The target is a galactose-specific lectin, nattectin-like, from Syngnathidae.

Target sequence: MAFVPRLLVLLYGFAGLLTGARSFYFTHWKKIAVNNCPYGWTQLNSKCYIYQSDPRIFADAEDVCNIIGGNLVSIRDDLENTFVLELALEGGNDGEYWIGYNDNLEPDTFIWTDGTMPGFENYKTSTIVPEPNSANGNCVEVDDDDGEWQTESCMDSNPYVCIRDVFMKMSR

Starting minibinder: SPIEEAERYFDLAEREALLILRGTSDKERVRRFLRYAKKIRSLFRETPDDDLETKARLWQMLRAALARLRRAMQAQAEREAQ

This is the structural model for those sequences.
């Protein structure tokens, strides 16, 4: 889709008119995307993700993710953080959503529920209320305005994102 | 009109997604994309619910913009994995 190679026209319009299908630009985008995930999940590299719109407290959200074969999402870098944010926005998220980061087992020691080693963090940078702030809670939510993280009470209800491995098992 | 305004933000968002597709993302490029997508979302929310045609068009534009970012990020992830 990105490029209509032979015409100086809007890609959308000519893709639909000229080929009876998506333009070369859109068609190439689709062919590159190989889905090794369960139906309804969206792939990035070796991982699958799904947004869940029904708000739940942190523990219940983790339980639902476990039931459908995954965990609350773990995030390893800026690219993954933005990808998860995009999924939440496309799912209709309006506000915050849970990720699997929390310090429930040991205060001030944050871990991912899926066992991913901590490393990457994307907390809000406010000089008034520094994050993470365990006084605000022991669970981490993401603000869908900017993809930045903050602590919140694990008893608040949020939509959430689950993660799992692709069908082909990958070493952790 | 809200549709014309949304079209301008969509064009800007699409440009950012194309730059991510063809190169490397950076935080500022992603932030600009999100700012533009947020404007389309605001236009959708501000449109009365009984104006079904306008709301549907705005929603489709927002989803199309978000799909572009998703595809660009998937392509970038594939390049980095190789």
């Amino acid at each position: 889709m990105a490029f209509v190679p032979r015409l100086l026209v809007l890609l959308y319009g000519f893709a639909g008119l000229l080929t009876g299908a998506r333009s070369f630009y859109f068609t190439h985008w689709k062919k590159i995307a190989v889905n090794n995930c369960p139906y309804g999940w969206t792939q990035l590299n070796s991982k699958c993700y799904i947004y869940q719109s029904d708000p739940r407290i942190f523990a219940d959200a983790e339980d639902v993710c476990n039931i459908i074969g995954g965990n609350l999402v773990s995030i390893r870098d800026d690219l993954e953080n933005t990808f998860v944010l995009e999924l939440a926005l496309e799912g209709g998220n309006d506000g915050e959503y849970w990720i699997g980061y929390n310090d429930n087992l040991e205060p001030d020691t944050f871990i991912w529920t899926d066992g991913t080693m901590p490393g990457f963090e994307n907390y809000k940078t406010s000089t008034i209320v520094p994050e993470p702030n365990s006084a605000n809670g022991n669970c981490v939510e993401v603000d869908d305005d900017d993809g930045e993280w903050q602590t919140e009470s694990c008893m608040d209800s949020n939509p959430y994102v689950c993660i799992r491995d692709v069908f082909m098992k990958m070493s952790r | 009109s809200p549709i014309e305004e949304a079209e301008r933000y969509f064009d800007l968002a699409e440009r950012e997604a194309l730059l991510i597709l063809r190169g490397t993302s950076d935080k500022e490029r992603v932030r600009r994309f999100l700012r533009y997508a947020k404007k389309i979302r605001s236009l959708f929310r501000e449109t009365p619910d009984d104006d079904l045609e306008t709301k549907a068009r705005l929603w489709q534009m927002l989803r199309a913009a978000l799909a572009r970012l998703r595809r660009a990020m998937q392509a970038q992830a594939e390049r980095e994995a190789q």

Every structure and binding effect described here is computed, and none has been measured.

## Mutant 1: Leu66→Tyr/Met73→Ala

On the binder's third helix, Leu66 rests against the target's Glu86, Leu89 and Glu90, and Met73 against its Leu79, Thr82 and Phe83. Does Leu66→Tyr/Met73→Ala raise, lower or preserve binding?

Prediction: It lowers it sharply, and no reliable bound arrangement emerges. Tyrosine may crowd one site while alanine leaves the other underfilled, but their effects cannot be separated.

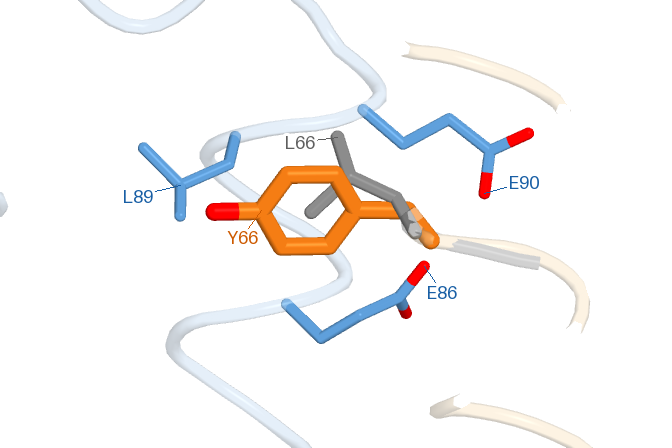
Leu66→Tyr overlaid on the earlier pose, with the old side chain gray, the new one orange, and target Glu86, Leu89 and Glu90 blue. The close-ups each come from a single predicted structure, whose polar contacts are dashed; the text goes by what most predictions agree on, which may be fewer bonds.

## Mutant 2: Leu21→Lys/Met73→Arg

Binder Leu21, on the first helix, touches target Trp29, while binder Met73 covers target Leu79, Thr82 and Phe83. What is the net effect of Leu21→Lys/Met73→Arg?

Prediction: A large net loss in binding. The binder cannot be placed with confidence, perhaps because both replacements bring charge onto largely nonpolar surfaces.

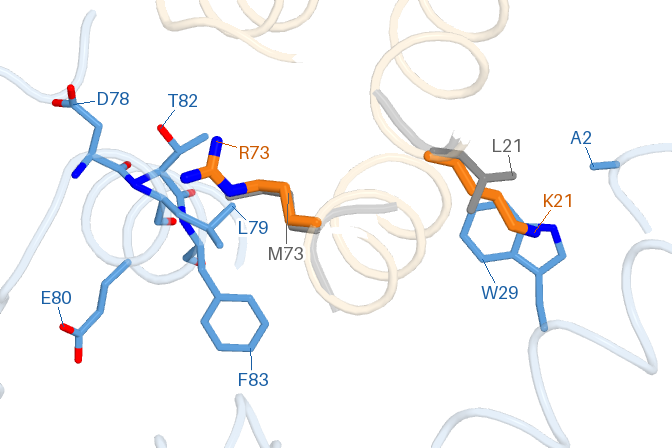
Leu21→Lys/Met73→Arg overlaid on the earlier pose, with target residues including Trp29, Leu79, Thr82 and Phe83.

## Mutant 3: Arg63→Tyr

Arg63, on the binder's third helix, lies along target Glu90 and hydrogen-bonds to its backbone. Is the Arg63→Tyr version a better binder than the starting design?

Prediction: No, it is a far poorer one, with no dependable pose. A rigid, neutral ring probably cannot stand in for a flexible, positive chain beside this glutamate.

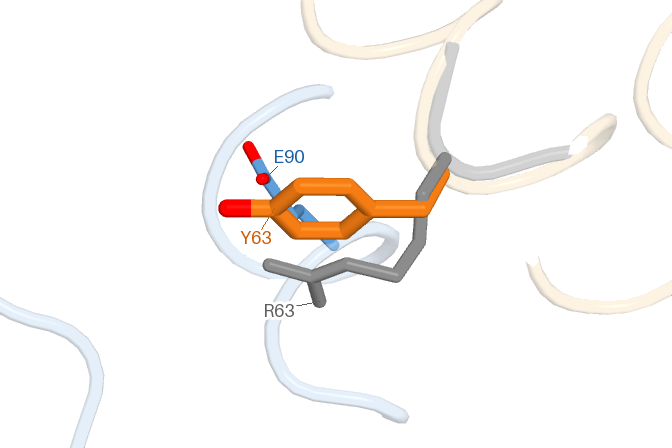
Arg63→Tyr overlaid on the earlier pose, with target Glu90.

## Mutant 4: Leu66→Val

Binder Leu66 meets target Glu86, Leu89 and Glu90. Would Leu66→Val strengthen the grip?

Prediction: No, it weakens the grip greatly, leaving the binder's placement uncertain. Valine is shorter and less favorable in a helix, and either property could be responsible.

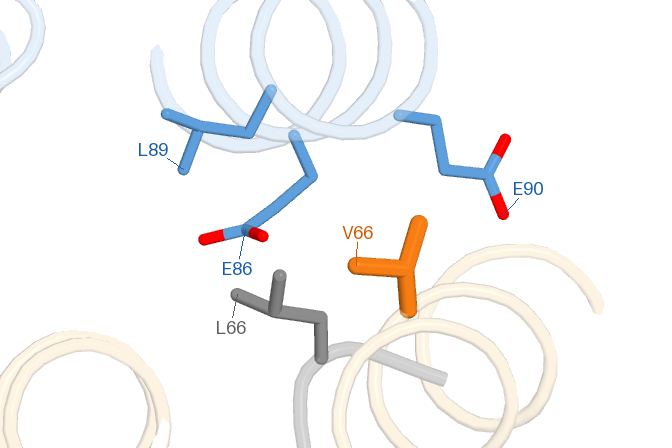
Leu66→Val with target Glu86, Leu89 and Glu90.

## Mutant 5: Leu34→Phe/Arg63→Lys

Leu34, on the binder's second helix, touches target Leu85, and binder Arg63 holds the backbone of target Glu90. Should Leu34→Phe/Arg63→Lys count as a gain-of-binding mutant?

Prediction: Yes, it gains binding and becomes the working design. Phe34 spans target Thr82, Leu85 and Leu89, Lys63 only grazes Glu90, and binder Lys38 settles against target Asp145. The ring's broader coverage is a plausible cause, though neither replacement is tested alone.

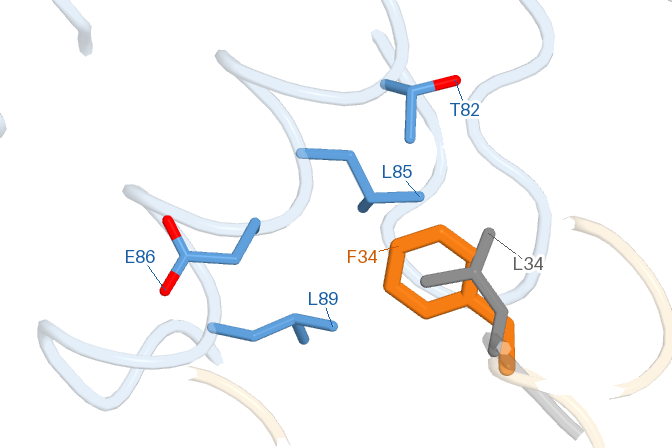
Leu34→Phe with target Thr82, Leu85, Glu86 and Leu89.

## Mutant 6: Leu66→Phe

Binder Leu66 still sits against target Glu86, Leu89 and Glu90. Does Leu66→Phe improve binding?

Prediction: No, it makes binding worse. The ring touches the same residues, so the contacts do not explain the loss. Leucine's shape may simply fit better.

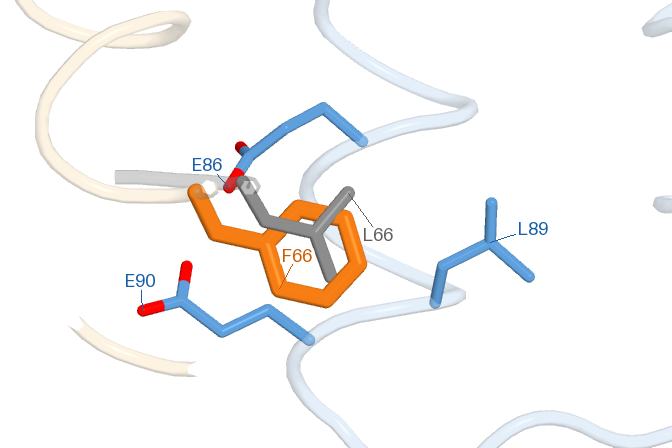
Leu66→Phe with target Glu86, Leu89 and Glu90.

## Mutant 7: Glu78→Leu

Glu78, near the end of the binder's third helix, only brushes target Ile32 and Asn45. Does Glu78→Leu raise, lower or preserve binding?

Prediction: It raises it, and the replacement is kept. The binder shifts, with Leu78 just skimming target His28. So faint a contact explains little, although shedding a negative charge may help against an acidic target.

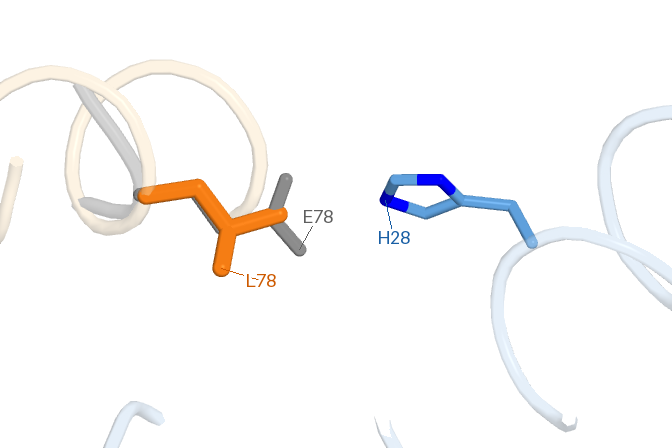
Glu78→Leu with target His28, the old binder overlaid on the new pose.

## Mutant 8: Met73→Leu

In the working design, Met73 contacts target Leu79, Thr82, Phe83 and Glu86. What is the net effect of Met73→Leu?

Prediction: A net gain in binding, so Leu73 is carried forward. It rests on target Thr82 and Phe83 in a shifted pose, where binder Lys63 forms a salt bridge with target Glu90 and binder Ala77 reaches target Leu79. Leucine keeps the site hydrophobic with a shorter, less flexible chain, which may seat the helix better.

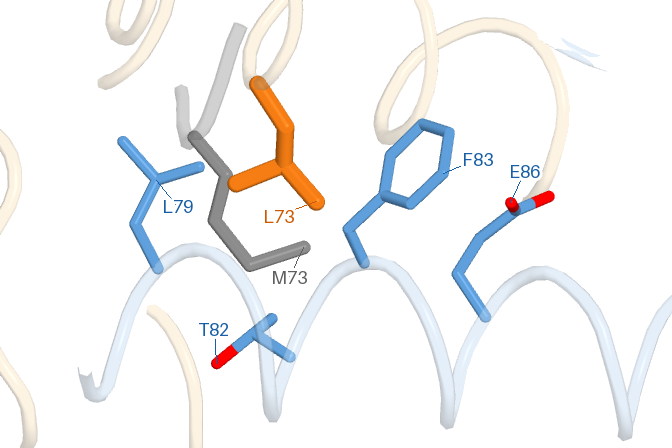
Met73→Leu with target Leu79, Thr82, Phe83 and Glu86.

## Mutant 9: Gln60→Asp/Leu62→Phe

Neither Gln60 nor Leu62, on the binder's third helix, makes lasting contact with the target. Is the Gln60→Asp/Leu62→Phe version a better binder than the working design?

Prediction: Yes, it is the better binder, and both replacements stay. Phe62 reaches target Leu89 while Asp60 finds no steady partner, and binder Arg41 loses its salt bridges to target Asp144 and Asp145. The added hydrophobic contact may outweigh that loss, but a contribution from Asp60 cannot be excluded.

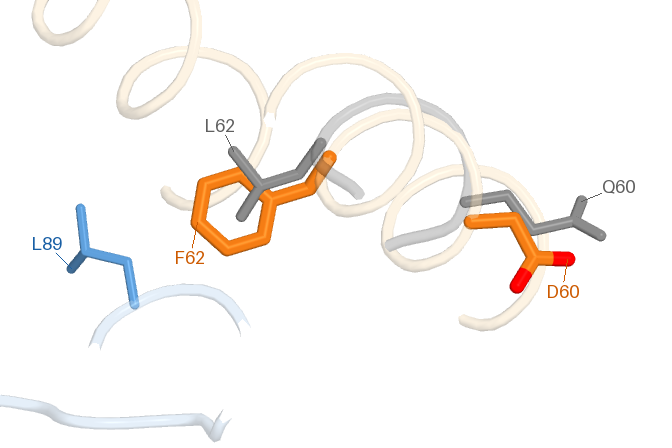
Gln60→Asp/Leu62→Phe with target Leu89.

## Mutant 10: Lys27→Leu/Leu73→Lys

Lys27, on the binder's second helix, forms a salt bridge with target Asp78, and binder Leu73 lies on target Thr82 and Phe83. Would Lys27→Leu/Leu73→Lys strengthen the grip?

Prediction: No, it weakens the grip severely, and no trustworthy pose remains. Removing a charge pair and putting lysine on a nonpolar patch could each contribute.

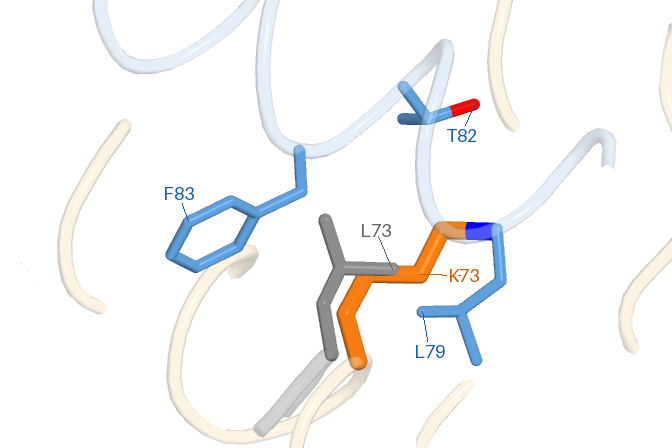
Leu73→Lys with target Leu79, Thr82 and Phe83.

## Mutant 11: Leu66→Val/Ala67→Arg

Binder Leu66 presses on target Glu86, Leu89 and Glu90, while its neighbor Ala67 scarcely reaches Glu86. Should Leu66→Val/Ala67→Arg count as a gain-of-binding mutant?

Prediction: No, it loses binding. The pose moves, and Val66 keeps only Glu90. Arg67 forms a salt bridge to that glutamate as binder Lys63 loses its own, and binder Arg41 regains target Asp144. The new charge pairs apparently cannot make up for the lost packing.

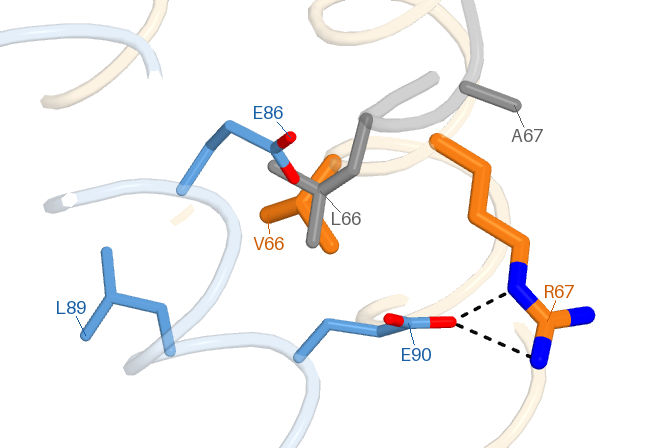
Leu66→Val/Ala67→Arg with target Glu86, Leu89 and Glu90.

## Mutant 12: Phe34→Leu/Leu66→Trp

Binder Phe34 now covers target Thr82, Leu85, Glu86 and Leu89, and binder Leu66 meets target Glu86, Leu89 and Glu90. Does Phe34→Leu/Leu66→Trp improve binding?

Prediction: No, it makes binding much worse. Leu34 retains only Leu85. Trp66 keeps leucine's partners, but the binder shifts and its Leu69 leaves target Glu86. Too little bulk at 34 and too much at 66 may both matter.

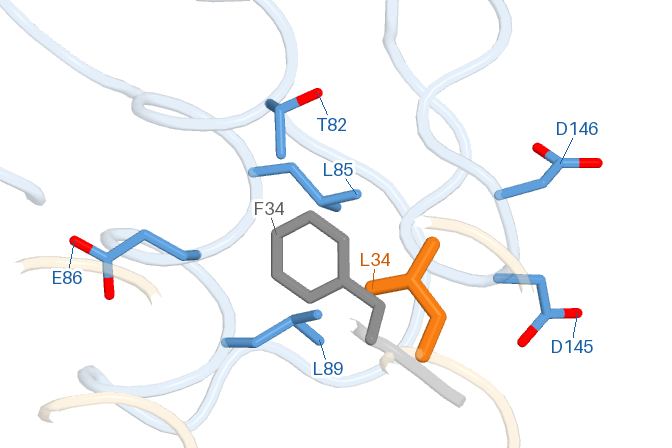
Phe34→Leu with target Thr82, Leu85, Glu86, Leu89, Asp145 and Asp146.

## Mutant 13: Arg41→Lys/Gln76→Phe

Arg41, on the binder's second helix, hydrogen-bonds to the backbone of target Asn93, and Gln76, on its third, touches target Leu79. Does Arg41→Lys/Gln76→Phe raise, lower or preserve binding?

Prediction: It lowers it. Lys41 forms a salt bridge with target Asp94, and Phe76 stays on Leu79, but binder Ala77 loses its contact there. The ring may displace its neighbor, though this pair alone cannot settle the cause.

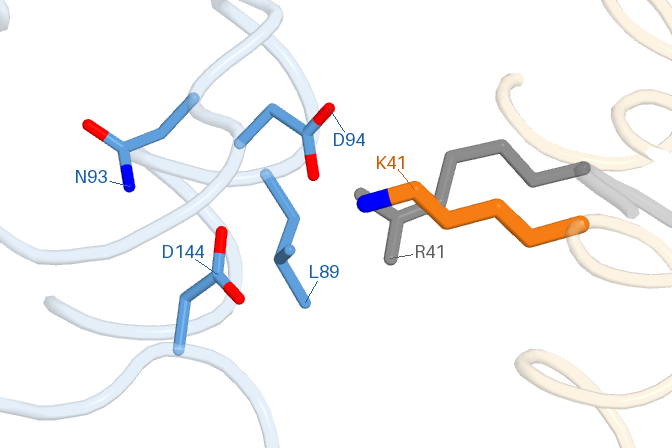
Arg41→Lys with target Leu89, Asn93, Asp94 and Asp144.

## Mutant 14: Phe34→Glu/Phe62→Tyr

Binder Phe34 and Phe62 share target Leu89, and Phe34 also covers target Thr82, Leu85 and Glu86. What is the net effect of Phe34→Glu/Phe62→Tyr?

Prediction: A large net loss in binding. Glu34 sits near the likewise negative Glu86, Tyr62 hardly reaches Leu89, and the salt bridge from binder Lys63 to target Glu90 disappears. Repulsion and lost hydrophobic contact are both likely contributors.

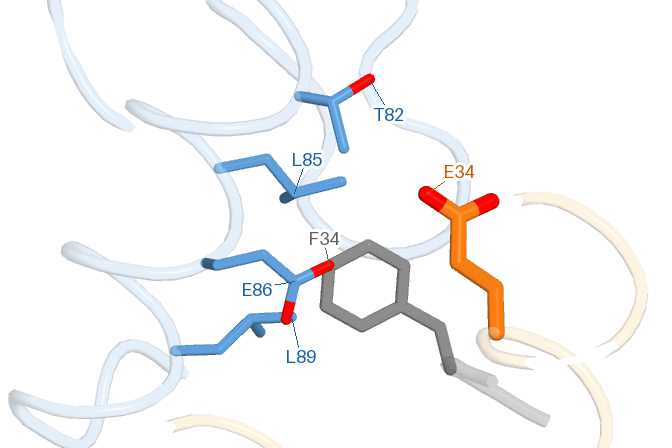
Phe34→Glu with target Thr82, Leu85, Glu86 and Leu89.

## Mutant 15: Phe34→Asn

The binder's Phe34 ring lies across target Thr82, Leu85, Glu86 and Leu89. Is the Phe34→Asn version a better binder than the working design?

Prediction: No, it is a far poorer one. Asn34 merely grazes target Glu86, and binder Leu66 and Arg70 no longer pack against that residue. Since asparagine is neutral, losing the large nonpolar ring appears costly even without repulsion.

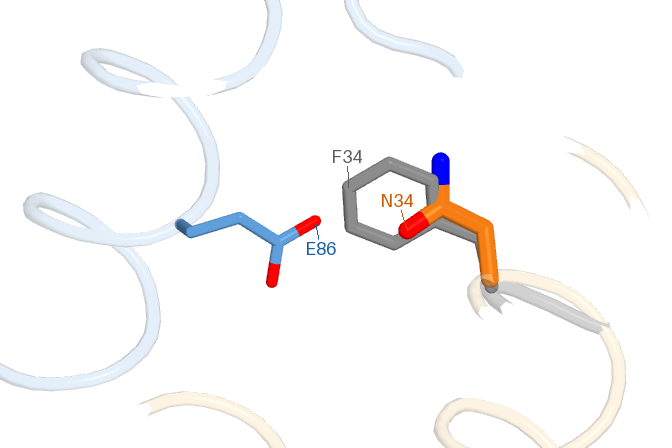
Phe34→Asn with target Glu86, the old binder overlaid on the new pose.

## Mutant 16: Arg41→Lys

Binder Arg41 donates a hydrogen bond to the backbone of target Asn93. Would Arg41→Lys on its own strengthen the grip?

Prediction: No, binding stays roughly where it is, and the working design keeps arginine. Lys41 preserves the hydrogen bond and adds a salt bridge to target Asp94. Either long, positive chain seems to serve, which points to Gln76→Phe as the likelier liability in mutant 13.

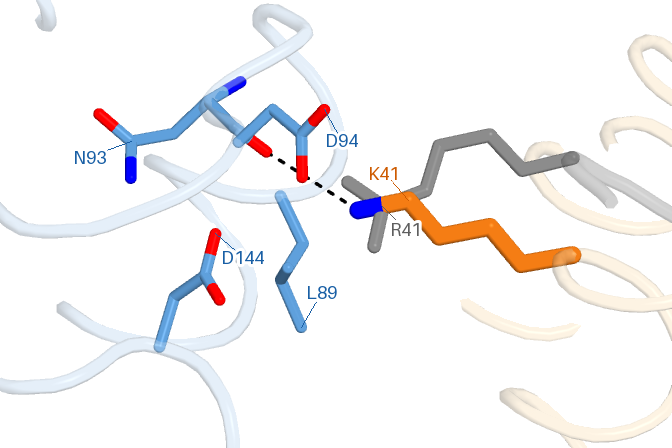
Arg41→Lys with target Leu89, Asn93, Asp94 and Asp144.

## Mutant 17: Arg70→Tyr

Arg70, on the binder's third helix, lies against target Thr42, Phe83 and Glu86 and forms salt bridges with Glu86 and Glu90. Should Arg70→Tyr count as a gain-of-binding mutant?

Prediction: No, it loses a great deal of binding. Tyr70 contacts target Leu79, Thr82, Phe83 and Glu86, but the pose changes, drawing binder Val30 and Phe34 off Thr82. Despite new contacts elsewhere, a neutral ring probably cannot replace the charge pairs that position this helix.

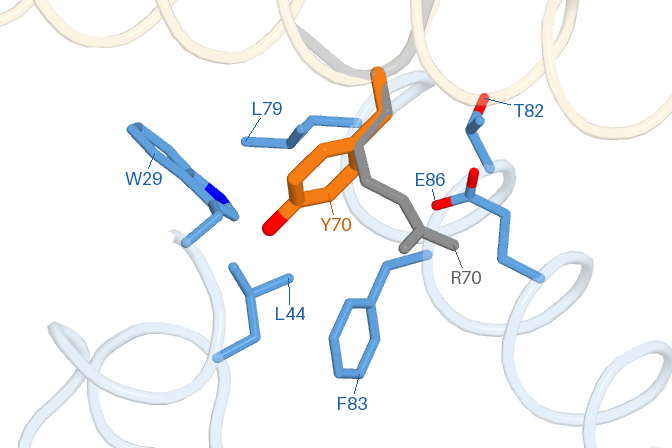
Arg70→Tyr with target residues including Leu79, Thr82, Phe83 and Glu86, the old binder overlaid on the new pose.

## Mutant 18: Arg41→His

The working design's Arg41 reaches the backbone of target Asn93. Does Arg41→His improve binding?

Prediction: No, it makes binding much worse. His41 has no stable partner, and binder Arg45 loses its salt bridge to target Asp94, although binder Leu18 picks up target Phe24. Histidine, shorter and mostly uncharged, likely lacks the reach and charge that arginine and lysine share.

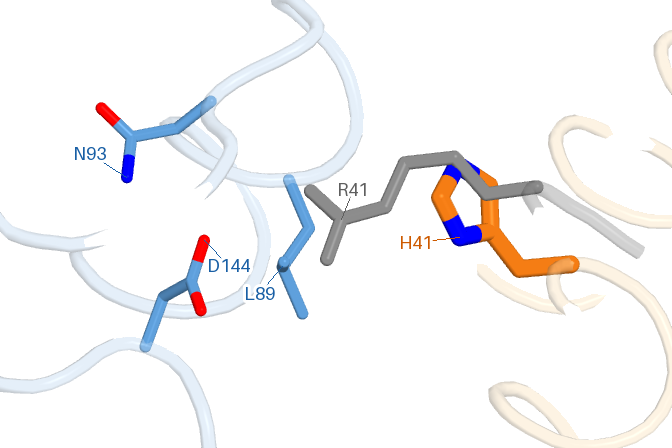
Arg41→His with target Leu89, Asn93 and Asp144.

## What the target favors

The best design overall is mutant 9, which carries Leu34→Phe/Gln60→Asp/Leu62→Phe/Arg63→Lys/Met73→Leu/Glu78→Leu. It is predicted to bind far better than the starting design, with a confidently modelled interface.

Final sequence: SPIEEAERYFDLAEREALLILRGTSDKERVRRFFRYAKKIRSLFRETPDDDLETKARLWDMFKAALARLRRALQAQALREAQ

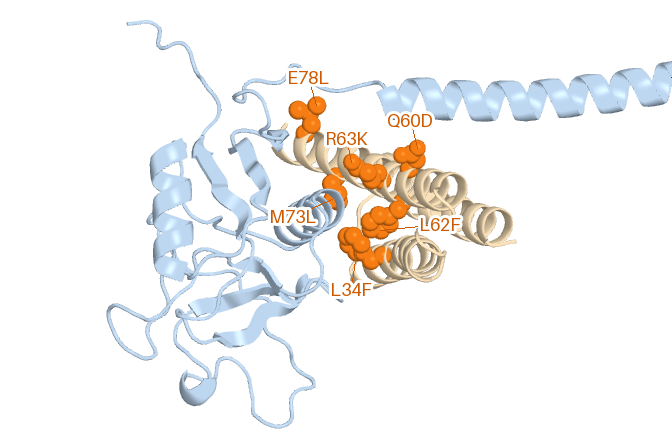
The final complex, with the target pale blue, the binder pale orange and side chains that differ from the start as orange spheres.

The predictions favor a binder whose second and third helices lay well-fitted hydrophobic side chains along the target helix from Leu79 to Glu90. That means phenylalanine at binder position 34, leucine at 66 and 73, and probably phenylalanine at 62. Leucine at 78 also helps, for reasons the contacts leave unclear.

Around this core, they favor long, positive side chains: binder Arg70 for target Glu86 and Glu90, lysine or arginine at 63 for Glu90, and either at 41 for the target's Asn93 loop. Binder Lys27, Lys38 and Arg45 also meet target aspartates, though none is tested alone.

They disfavor polar residues at binder position 34, smaller or bulkier ones at 66, and rings in place of the positive chains at 41, 63 and 70. On the weaker evidence of paired replacements, they also argue against positive charge at 73 and phenylalanine at 76.